# Fitting an antibody Fv to a DUF1987 family protein

How can one binding surface satisfy both positive and negative charge? The site on this target, a DUF1987 family protein from a Sphingobacteriaceae bacterium, combines a basic loop, a small hydrophobic patch and an acidic region.

Target sequence: MENIFIKGTKRTPEISLKLNGFMSINGISIPEDATEFYRATMEWLDKYEKLDPENINLRINFVYINTTSTSMMLRILKKVFAVCSNKDNLKIVWTYETDDSDMFEQGKVLEKLVGHSFEFEQVDSLEDED

Starting Fv: VH: QVQLQQWGAGLLKPSETLSLTCGVYGESKTAREWSWVRQPPGKRLEWIGEILDGNTTYYHPSLKSRVTISLDMSKNQFSLNLTSVTAADTAVYFCARISPRQRGALYPWGQGTLVTVSS VL: DIQMTQSPSFVSASVGDRVTITCRASQGVSNLLAWYQQKPGKAPKLVIYAAKRLLSGVPSRFSGSGSGTEFTLTISSLQPEDFATYYCQHTLVNSSFGQGTKLEIK

In silico complex, binder last:
């Protein structure tokens, strides 16, 4: 199995999943079919679990996320925690812009539903990728 | 910086096909997300559609059956075809880049092409 | 579809005036809103993106505010080159533009 990189679009986030455990999801998530868009990510994580990874660092930077994508993110986050059985070796960073209290609250809701702590990082501005 | 220049025929008869091309010049990382917008005389800007990730297109529902947006990566060009034109399609047509740096806003724009459909 | 409504449709103002233009969305668009300036015979120019962020090279007298459904563009001290038509646009899903606000010299 290899690293996966999904280039972001106006309507879907960039996703980088590396075998060394460094992972990121960045941008806007409003796909027409969230289950289909995130299927490759879920399937990759299923395979990755079989490698018994020691460390995962997942950084999440959403500009905007719709309700169906939030549901998929909950499933992804639960899978990430299942993949890495040693919680001391797992780090989830949820970023949000200073003026985006809604994004902060969405992160807090997901943290509660997942049942595991995230790190929350306030930024002045999410950088646009080129 | 990316720059856009557009060309195509500006005078059409009813039932003809509008065909416009937008050339992409300057600093480029093989950007793949482009839009067409039109402005009928004295009216608001009207989004026509967009092409994302090189193959995925989205169109205004009222135009969907007649419009095609295409990307030719070998020429750094994208195009607009609008079939079966009528006088209602008379407008200035603009190409534009969907900018990820500007969170999906349109930047930059082409210079515009007036397309007139005779009555 | 998300409809964008601008007010006022016309502003008559003098150099040095403060001008405020409002844009309302029929559904929430978060901060995915842009403002454009268009002069006759020219393509629109991006002024503000993400509701509040000034495009590099645009004068600091331009500012944007708002989130969700209600947005404003403010020009703090009007200059001769600012007389133009201004459009808001949401960039969520199938994009749409407001009807425009024409800013004319008094």
């Amino acid at each position: 199995m290899e690293n996966i990189f999904i280039k972001g679009t106006k309507r879907t986030p960039e996703i980088s999943l590396k075998l060394n455990g460094f992972m990121s999801i960045n941008g806007i998530s409003i796909p027409e079919d969230a289950t289909e868009f995130y299927r490759a990510t879920m399937e990759w994580l299923d395979k990755y679990e079989k490698l018994d990874p020691e460390n995962i660092n997942l950084r999440i930077n959403f500009v905007y996320i719709n309700t169906t994508s939030t549901s998929m993110m909950l499933r992804i986050l639960k899978k990430v925690f299942a993949v890495c059985s040693n919680k001391d070796n797992l780090k989830i960073v949820w970023t949000y812009e200073t003026d985006d209290s809604d994004m902060f609250e969405q992160g807090k809701v997901l943290e509660k539903l997942v049942g595991h702590s995230f790190e929350f990082e306030q930024v002045d501005s999410l950088e646009d990728e080129d | 910086q990316v720059q856009l220049q557009q060309w195509g025929a500006g005078l059409l008869k009813p039932s003809e096909t509008l065909s416009l091309t937008c050339g992409v010049y300057g600093e480029s990382k093989t950007a793949r997300e482009w839009s067409w917008v039109r402005q009928p005389p004295g009216k608001r800007l009207e989004w026509i559609g967009e092409i994302l990730d090189g193959n995925t297109t989205y169109y205004h529902p009222s135009l969907k059956s007649r419009v095609t947006i295409s990307l030719d990566m070998s020429k750094n060009q994208f195009s607009l075809n609008l079939t079966s034109v009528t006088a209602a399609d008379t407008a200035v047509y603009f190409c534009a880049r969907i900018s990820p740096r500007q969170r999906g806003a349109l930047y930059p724009w082409g210079q515009g092409t007036l397309v007139t459909v005779s009555s | 579809d998300i409809q964008m409504t601008q007010s006022p449709s016309f502003v008559s103002a003098s150099v040095g005036d403060r001008v405020t233009i409002t844009c309302r969305a029929s559904q929430g668009v978060s901060n995915l809103l842009a403002w454009y300036q268009q002069k006759p015979g020219k393509a629109p120019k991006l002024v503000i993106y993400a509701a509040k962020r000034l495009l590099s090279g645009v004068p600091s007298r331009f500012s944007g505010s708002g989130s969700g459904t209600e947005f404003t563009l403010t020009i703090s001290s009007l200059q001769p080159e600012d007389f133009a038509t201004y459009y808001c646009q949401h960039t969520l899903v199938n994009s749409s533009f407001g009807q425009g606000t024409k800013l004319e010299i008094k």

Numbering is sequential along each chain. H: and L: mark the binder's heavy and light chains, and unprefixed residues belong to the target. Every structure and outcome here is a computed prediction, not a laboratory measurement.

Initially, H:Glu50 forms salt bridges with Lys10 and Arg11 in the basic loop, L:Leu92 rests on Ile30 and Tyr64, and H:Arg103 and L:Arg53 pair with Glu97. Each round alters the parent, the best design so far.

## Round 1: H:Arg103→Glu and L:Asn31→His

The predicted verdict on these swaps is a large loss. In the parent, H:Arg103 of CDR-H3 lies against Val63 and pairs with Glu97, while L:Asn31 of CDR-L1 grazes Val63. The variant cannot be placed reliably. Putting a carboxylate beside Glu97 plausibly turns attraction into repulsion, though the histidine may contribute.

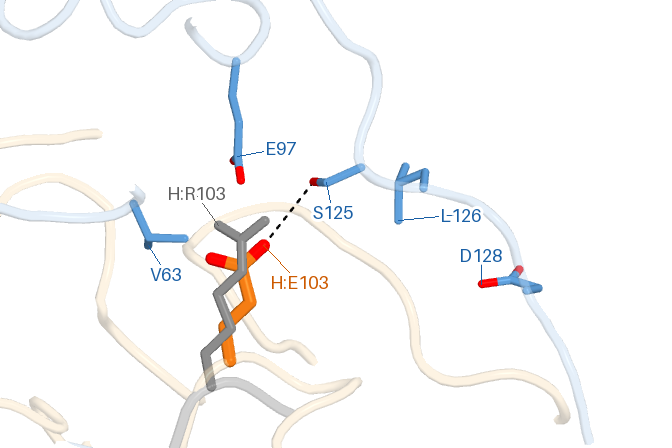
H:Arg103→Glu near Val63, Glu97 and Asp128, with the old side chain gray, the new one orange and target residues blue. Each close-up shows one of several predicted models, with close polar atoms joined by dashes; the discussion ignores those that don't recur across predictions.

## Round 2: H:Arg97→Lys, H:Ile98→Leu and L:Leu32→Tyr

Carrying these swaps, the binder is predicted to bind far worse than the parent. The original residues pair with Asp130, pack against Lys10 and contact Tyr64, respectively. The first two swaps preserve chemical character but alter shape, and the third adds bulk. No dependable complex emerges to show which matters.

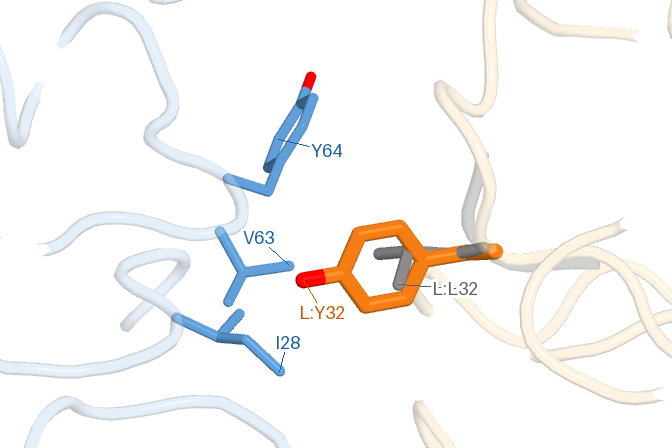
L:Leu32→Tyr beside Ile28, Val63 and Tyr64.

## Round 3: H:Leu52→Phe, H:Ile98→Val and L:Leu92→His

This trio appears to impair modelled binding severely. H:Leu52 of CDR-H2 lies against Lys10 and Arg11, H:Ile98 against Lys10, and L:Leu92 of CDR-L3 against Ile30 and Tyr64. Changing the size or polarity of all three may spoil a close fit, but the variant's position is too uncertain to tell.

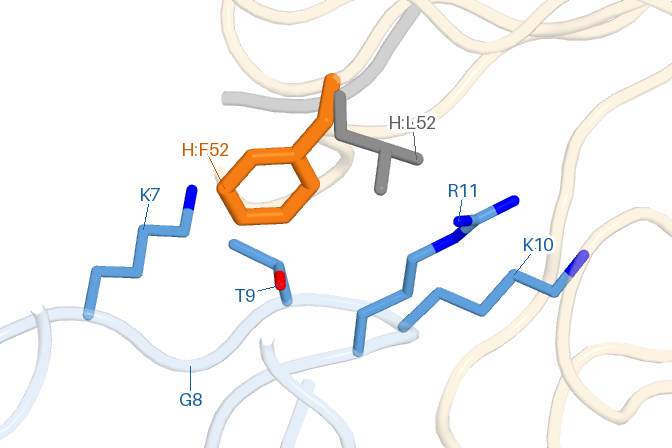
H:Leu52→Phe, overlaid on the parent's pose, beside Thr9, Lys10 and Arg11.

## Round 4: H:Asp53→His and H:Gly104→Asn

This variant is predicted to bind far more tightly and becomes the parent. H:Asp53 only brushes Thr9, whereas histidine packs against both Lys7 and Thr9. H:Gly104 has no lasting contact, whereas asparagine lies against Lys10 and hydrogen-bonds to its backbone.

The L:Val93 backbone and L:Ser95 also gain hydrogen bonds to Lys10, while L:Arg53 stops packing on Ser125. Fuller enclosure of the basic loop probably explains the gain, which belongs to the pair.

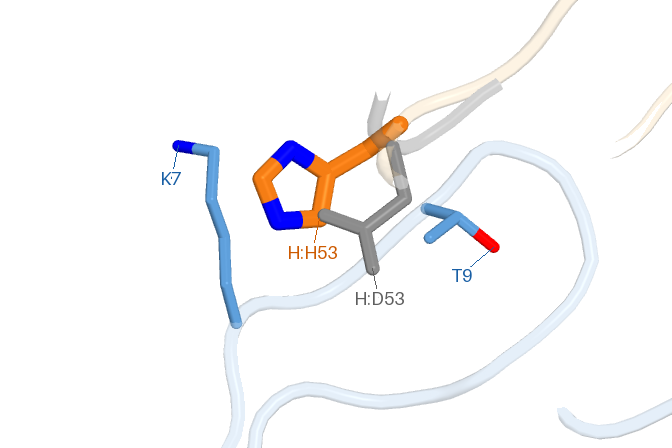
H:Asp53→His beside Lys7 and Thr9.

## Round 5: H:Glu33→Asp and H:Arg101→Lys

The computed verdict is neutral, so the parent stays. In CDR-H1, the shorter H:Asp33 preserves the packing on Thr9 and the hydrogen bond to the Lys10 backbone. H:Lys101 keeps arginine's contact with Asp130 but drops Glu129, and H:Arg103 loses a salt bridge to Asp128. Both swaps conserve charge and seem tolerated.

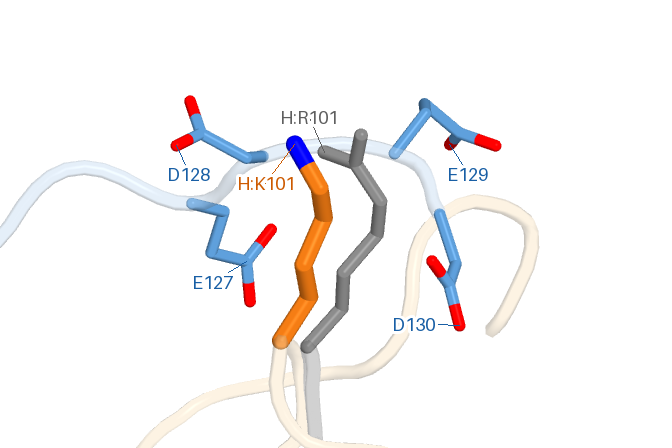
H:Arg101→Lys near Glu127, Asp128, Glu129 and Asp130.

## Round 6: H:Glu33→Asp and L:Asn94→Asp

With these swaps, the binder is expected to bind like the parent, which is retained. H:Asp33 again keeps its contacts, and L:Asp94 turns a hydrogen bond with Arg11 into a salt bridge. However, the links from H:Arg103 to Asp128 and L:Ser95 to Lys10 disappear. Those losses, or the cost of stripping water from a charge, may cancel the benefit.

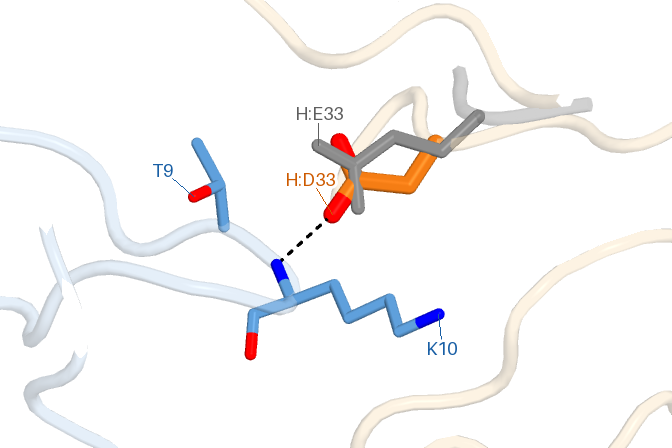
H:Glu33→Asp beside Thr9 and Lys10.

## Round 7: H:Leu52→Phe and L:Asn31→Pro

These swaps appear to weaken predicted binding sharply. Phenylalanine keeps leucine's contacts and adds Thr9. Proline packs on Val63 but cannot supply the hydrogen bond that L:Asn31 makes to Glu97 in this parent.

Elsewhere, hydrogen bonds from L:Val93 to Lys10 and L:Asn94 to Arg11 vanish, as does the H:Arg103 bridge to Asp128. The added packing apparently cannot replace these polar links.

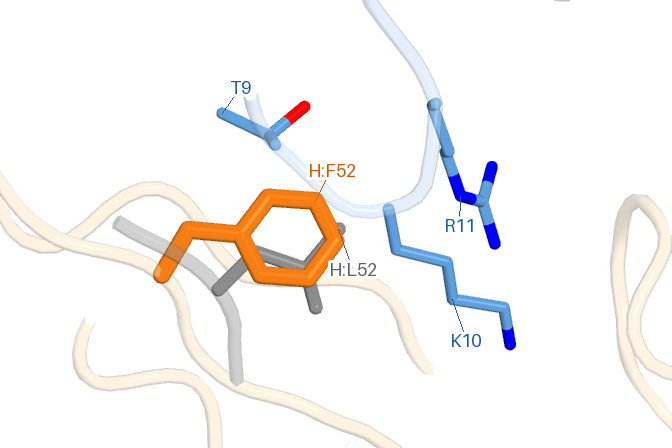
H:Leu52→Phe beside Thr9, Lys10 and Arg11.

## Round 8: H:Tyr58→Gly, H:Tyr107→Trp and L:Asn31→Asp

The prediction is a much looser binder than the parent. Glycine removes a CDR-H2 ring that covers Arg11 and Glu32, leaving only a glancing contact with Arg11. L:Asp31 loses the bond to Glu97, whose charge probably repels it, and L:Leu92 comes away from Ile30. H:Trp107 packs more fully on Asp130 than tyrosine does, but does not rescue the combination.

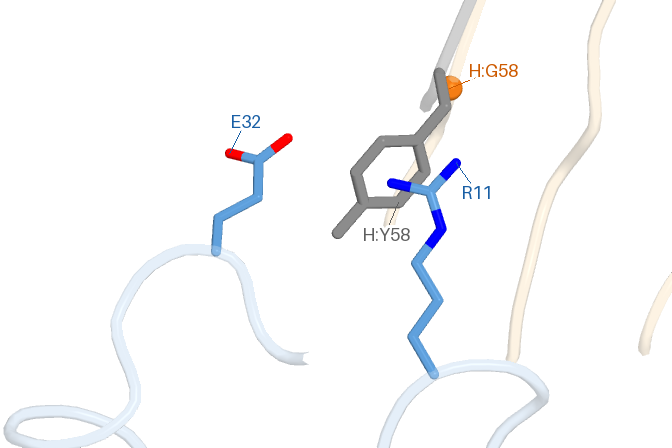
H:Tyr58→Gly beside Arg11 and Glu32.

## Round 9: H:Arg103→Ser and L:Arg53→Leu

The predicted verdict is a loss, though milder than the preceding one. Both arginines pair with Glu97 and Asp128, and H:Arg103 also covers Val63. Serine makes no sustained contact, and leucine in CDR-L2 merely skims Ser125 and Glu127. H:Asn104 also loses its bond to the Lys10 backbone. Withdrawing two partners from Glu97 together is a likely cause, despite a new bridge from H:Arg101 to Asp130.

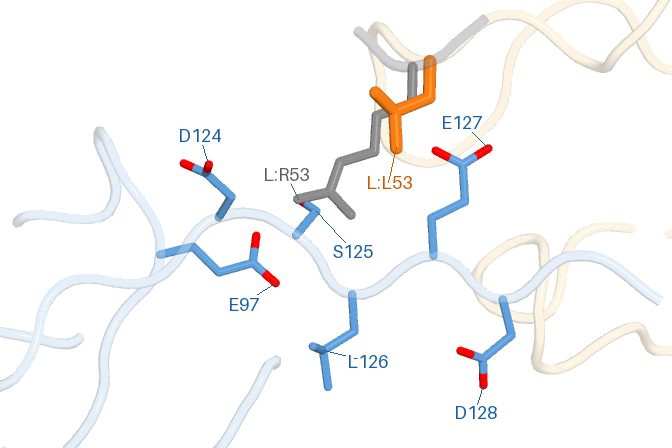
L:Arg53→Leu near Glu97, Ser125, Glu127 and Asp128.

## Round 10: H:Ala31→Asp, H:Glu33→Asp and L:Asn31→Lys

Carrying these swaps, the binder is predicted to bind better and becomes the parent. L:Lys31 replaces a hydrogen bond to Glu97 with salt bridges to Glu97 and Asp100. H:Asp31 just reaches Lys7, which alanine does not, and H:Asp33 preserves its contacts. H:Arg97 also pairs with Asp130, and L:Arg53 bonds to the Asp124 backbone.

A long cation between two carboxylates is an attractive explanation, consistent with the losses accompanying histidine, proline and aspartate here. Still, no variant isolates it.

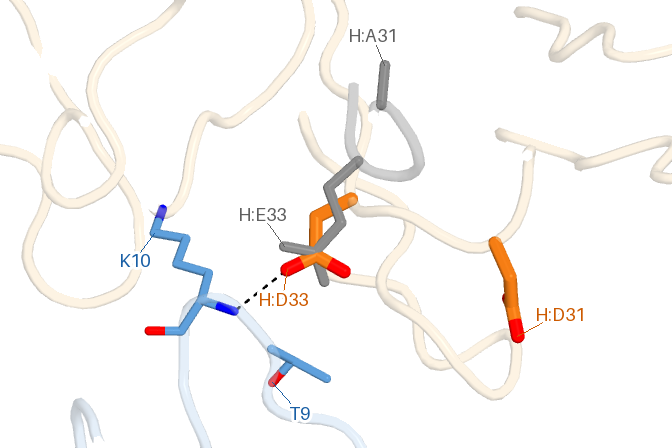
H:Glu33→Asp and H:Ala31→Asp near Thr9 and Lys10.

## Round 11: H:Tyr58→Thr, H:Pro100→Asp and L:Val93→Pro

This set appears to damage computed binding badly, leaving no credible pose. Threonine removes the ring over Arg11 and Glu32. Aspartate introduces negative charge where H:Pro100 grazes Asp128 and Glu129. L:Val93 bonds to Lys10 and Arg11 through its backbone, which proline would constrain and deprive of its amide hydrogen. Any of these could be responsible.

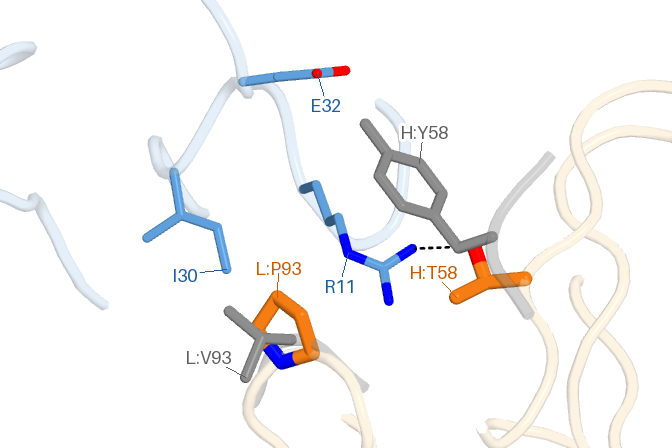
L:Val93→Pro and H:Tyr58→Thr near Arg11, Ile30 and Glu32.

## Round 12: L:Arg53→Asn and L:Val93→Phe

Predicted affinity is on par with the parent, which stays. Asparagine gives up the salt bridge to Glu97 and the bond to the Asp124 backbone. Phenylalanine retains the backbone bonds to Lys10 and Arg11 and adds packing on Ile30. The effects may offset, or L:Arg53 may be dispensable while H:Arg103 and L:Lys31 engage Glu97.

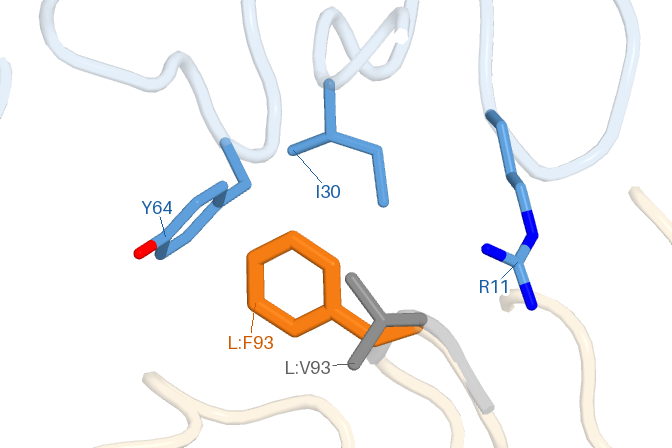
L:Val93→Phe beside Arg11, Ile30 and Tyr64.

## Round 13: H:Arg101→Lys and H:Arg103→Tyr

The computed verdict is a gain, and the variant becomes the parent. H:Arg103 covers Val63, pairs with Glu97 and bonds to the Leu126 backbone. Tyrosine instead packs on Val63, Glu97 and Glu127 and hydrogen-bonds to Glu97 and Ser125. H:Lys101 trades arginine's contacts with Asp128 and Asp130 for a faint one with Glu127, and H:Arg97 releases Asp130.

The lysine swap is part of the neutral pair in round 5, so tyrosine is the likelier contributor. Unlike glutamate or serine, it offers both a broad surface and a hydrogen-bond donor with long reach.

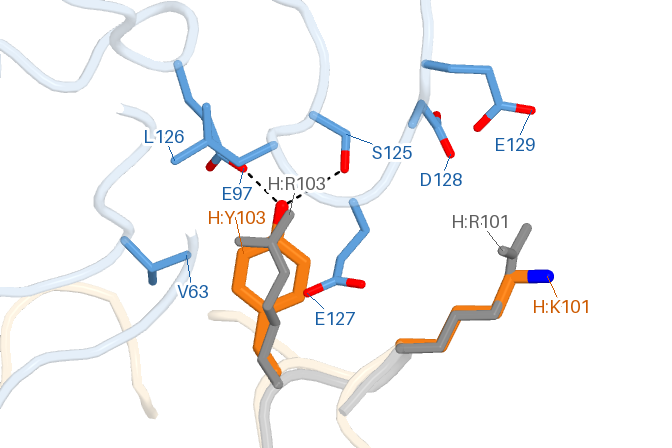
H:Arg103→Tyr and H:Arg101→Lys near Val63, Glu97, Ser125 and Glu127.

## Round 14: H:Ile98→Arg and H:Pro100→Thr

With these swaps, the binder is expected to bind far worse, and no reliable complex forms. Arginine puts positive charge where isoleucine packs against Lys10, inviting repulsion. H:Pro100 scarcely contacts Glu127, but replacing it may loosen CDR-H3. The two effects cannot be separated.

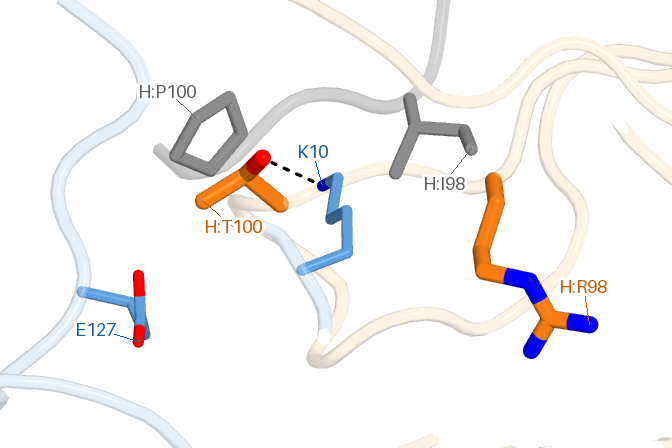
H:Ile98→Arg and H:Pro100→Thr near Lys10 and Glu127.

## What this target wants from a binder

The best design comes from round 13 and carries the swaps of rounds 4, 10 and 13. It is predicted to bind far better than the starting Fv, with a confidently modelled interface.

Final Fv: VH: QVQLQQWGAGLLKPSETLSLTCGVYGESKTDRDWSWVRQPPGKRLEWIGEILHGNTTYYHPSLKSRVTISLDMSKNQFSLNLTSVTAADTAVYFCARISPKQYNALYPWGQGTLVTVSS VL: DIQMTQSPSFVSASVGDRVTITCRASQGVSKLLAWYQQKPGKAPKLVIYAAKRLLSGVPSRFSGSGSGTEFTLTISSLQPEDFATYYCQHTLVNSSFGQGTKLEIK

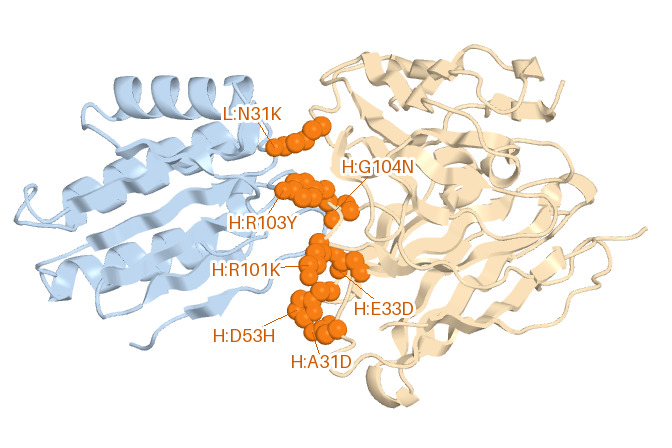
The final complex, with the target pale blue, the binder pale orange and side chains that differ from the start as orange spheres.

At the basic loop, the predictions favor enclosure. H:Glu50 supplies negative charge to Lys10 and Arg11, while H:Leu52, H:His53, H:Tyr58 and H:Ile98 provide aliphatic and aromatic packing. Hydrogen bonds come from H:Asn104, either acid at H:33, L:Asn94 and the backbone of L:93, where valine or phenylalanine fits.

At the hydrophobic patch, the favored design keeps leucines at L:32 and L:92 against Ile28, Ile30 and Tyr64. Around Glu97, the predictions favor a cation at L:31 and a large hydrogen-bond donor at H:103, preferably tyrosine. Salt bridges to Asp128 and Asp130 seem expendable.

The predictions discourage acids facing Glu97, small residues at H:58 or H:103, phenylalanine at H:52, proline at L:31 or L:93, and replacement of H:Ile98 or H:Pro100. Each warning rests on combined swaps, so it identifies a suspect rather than a proven cause.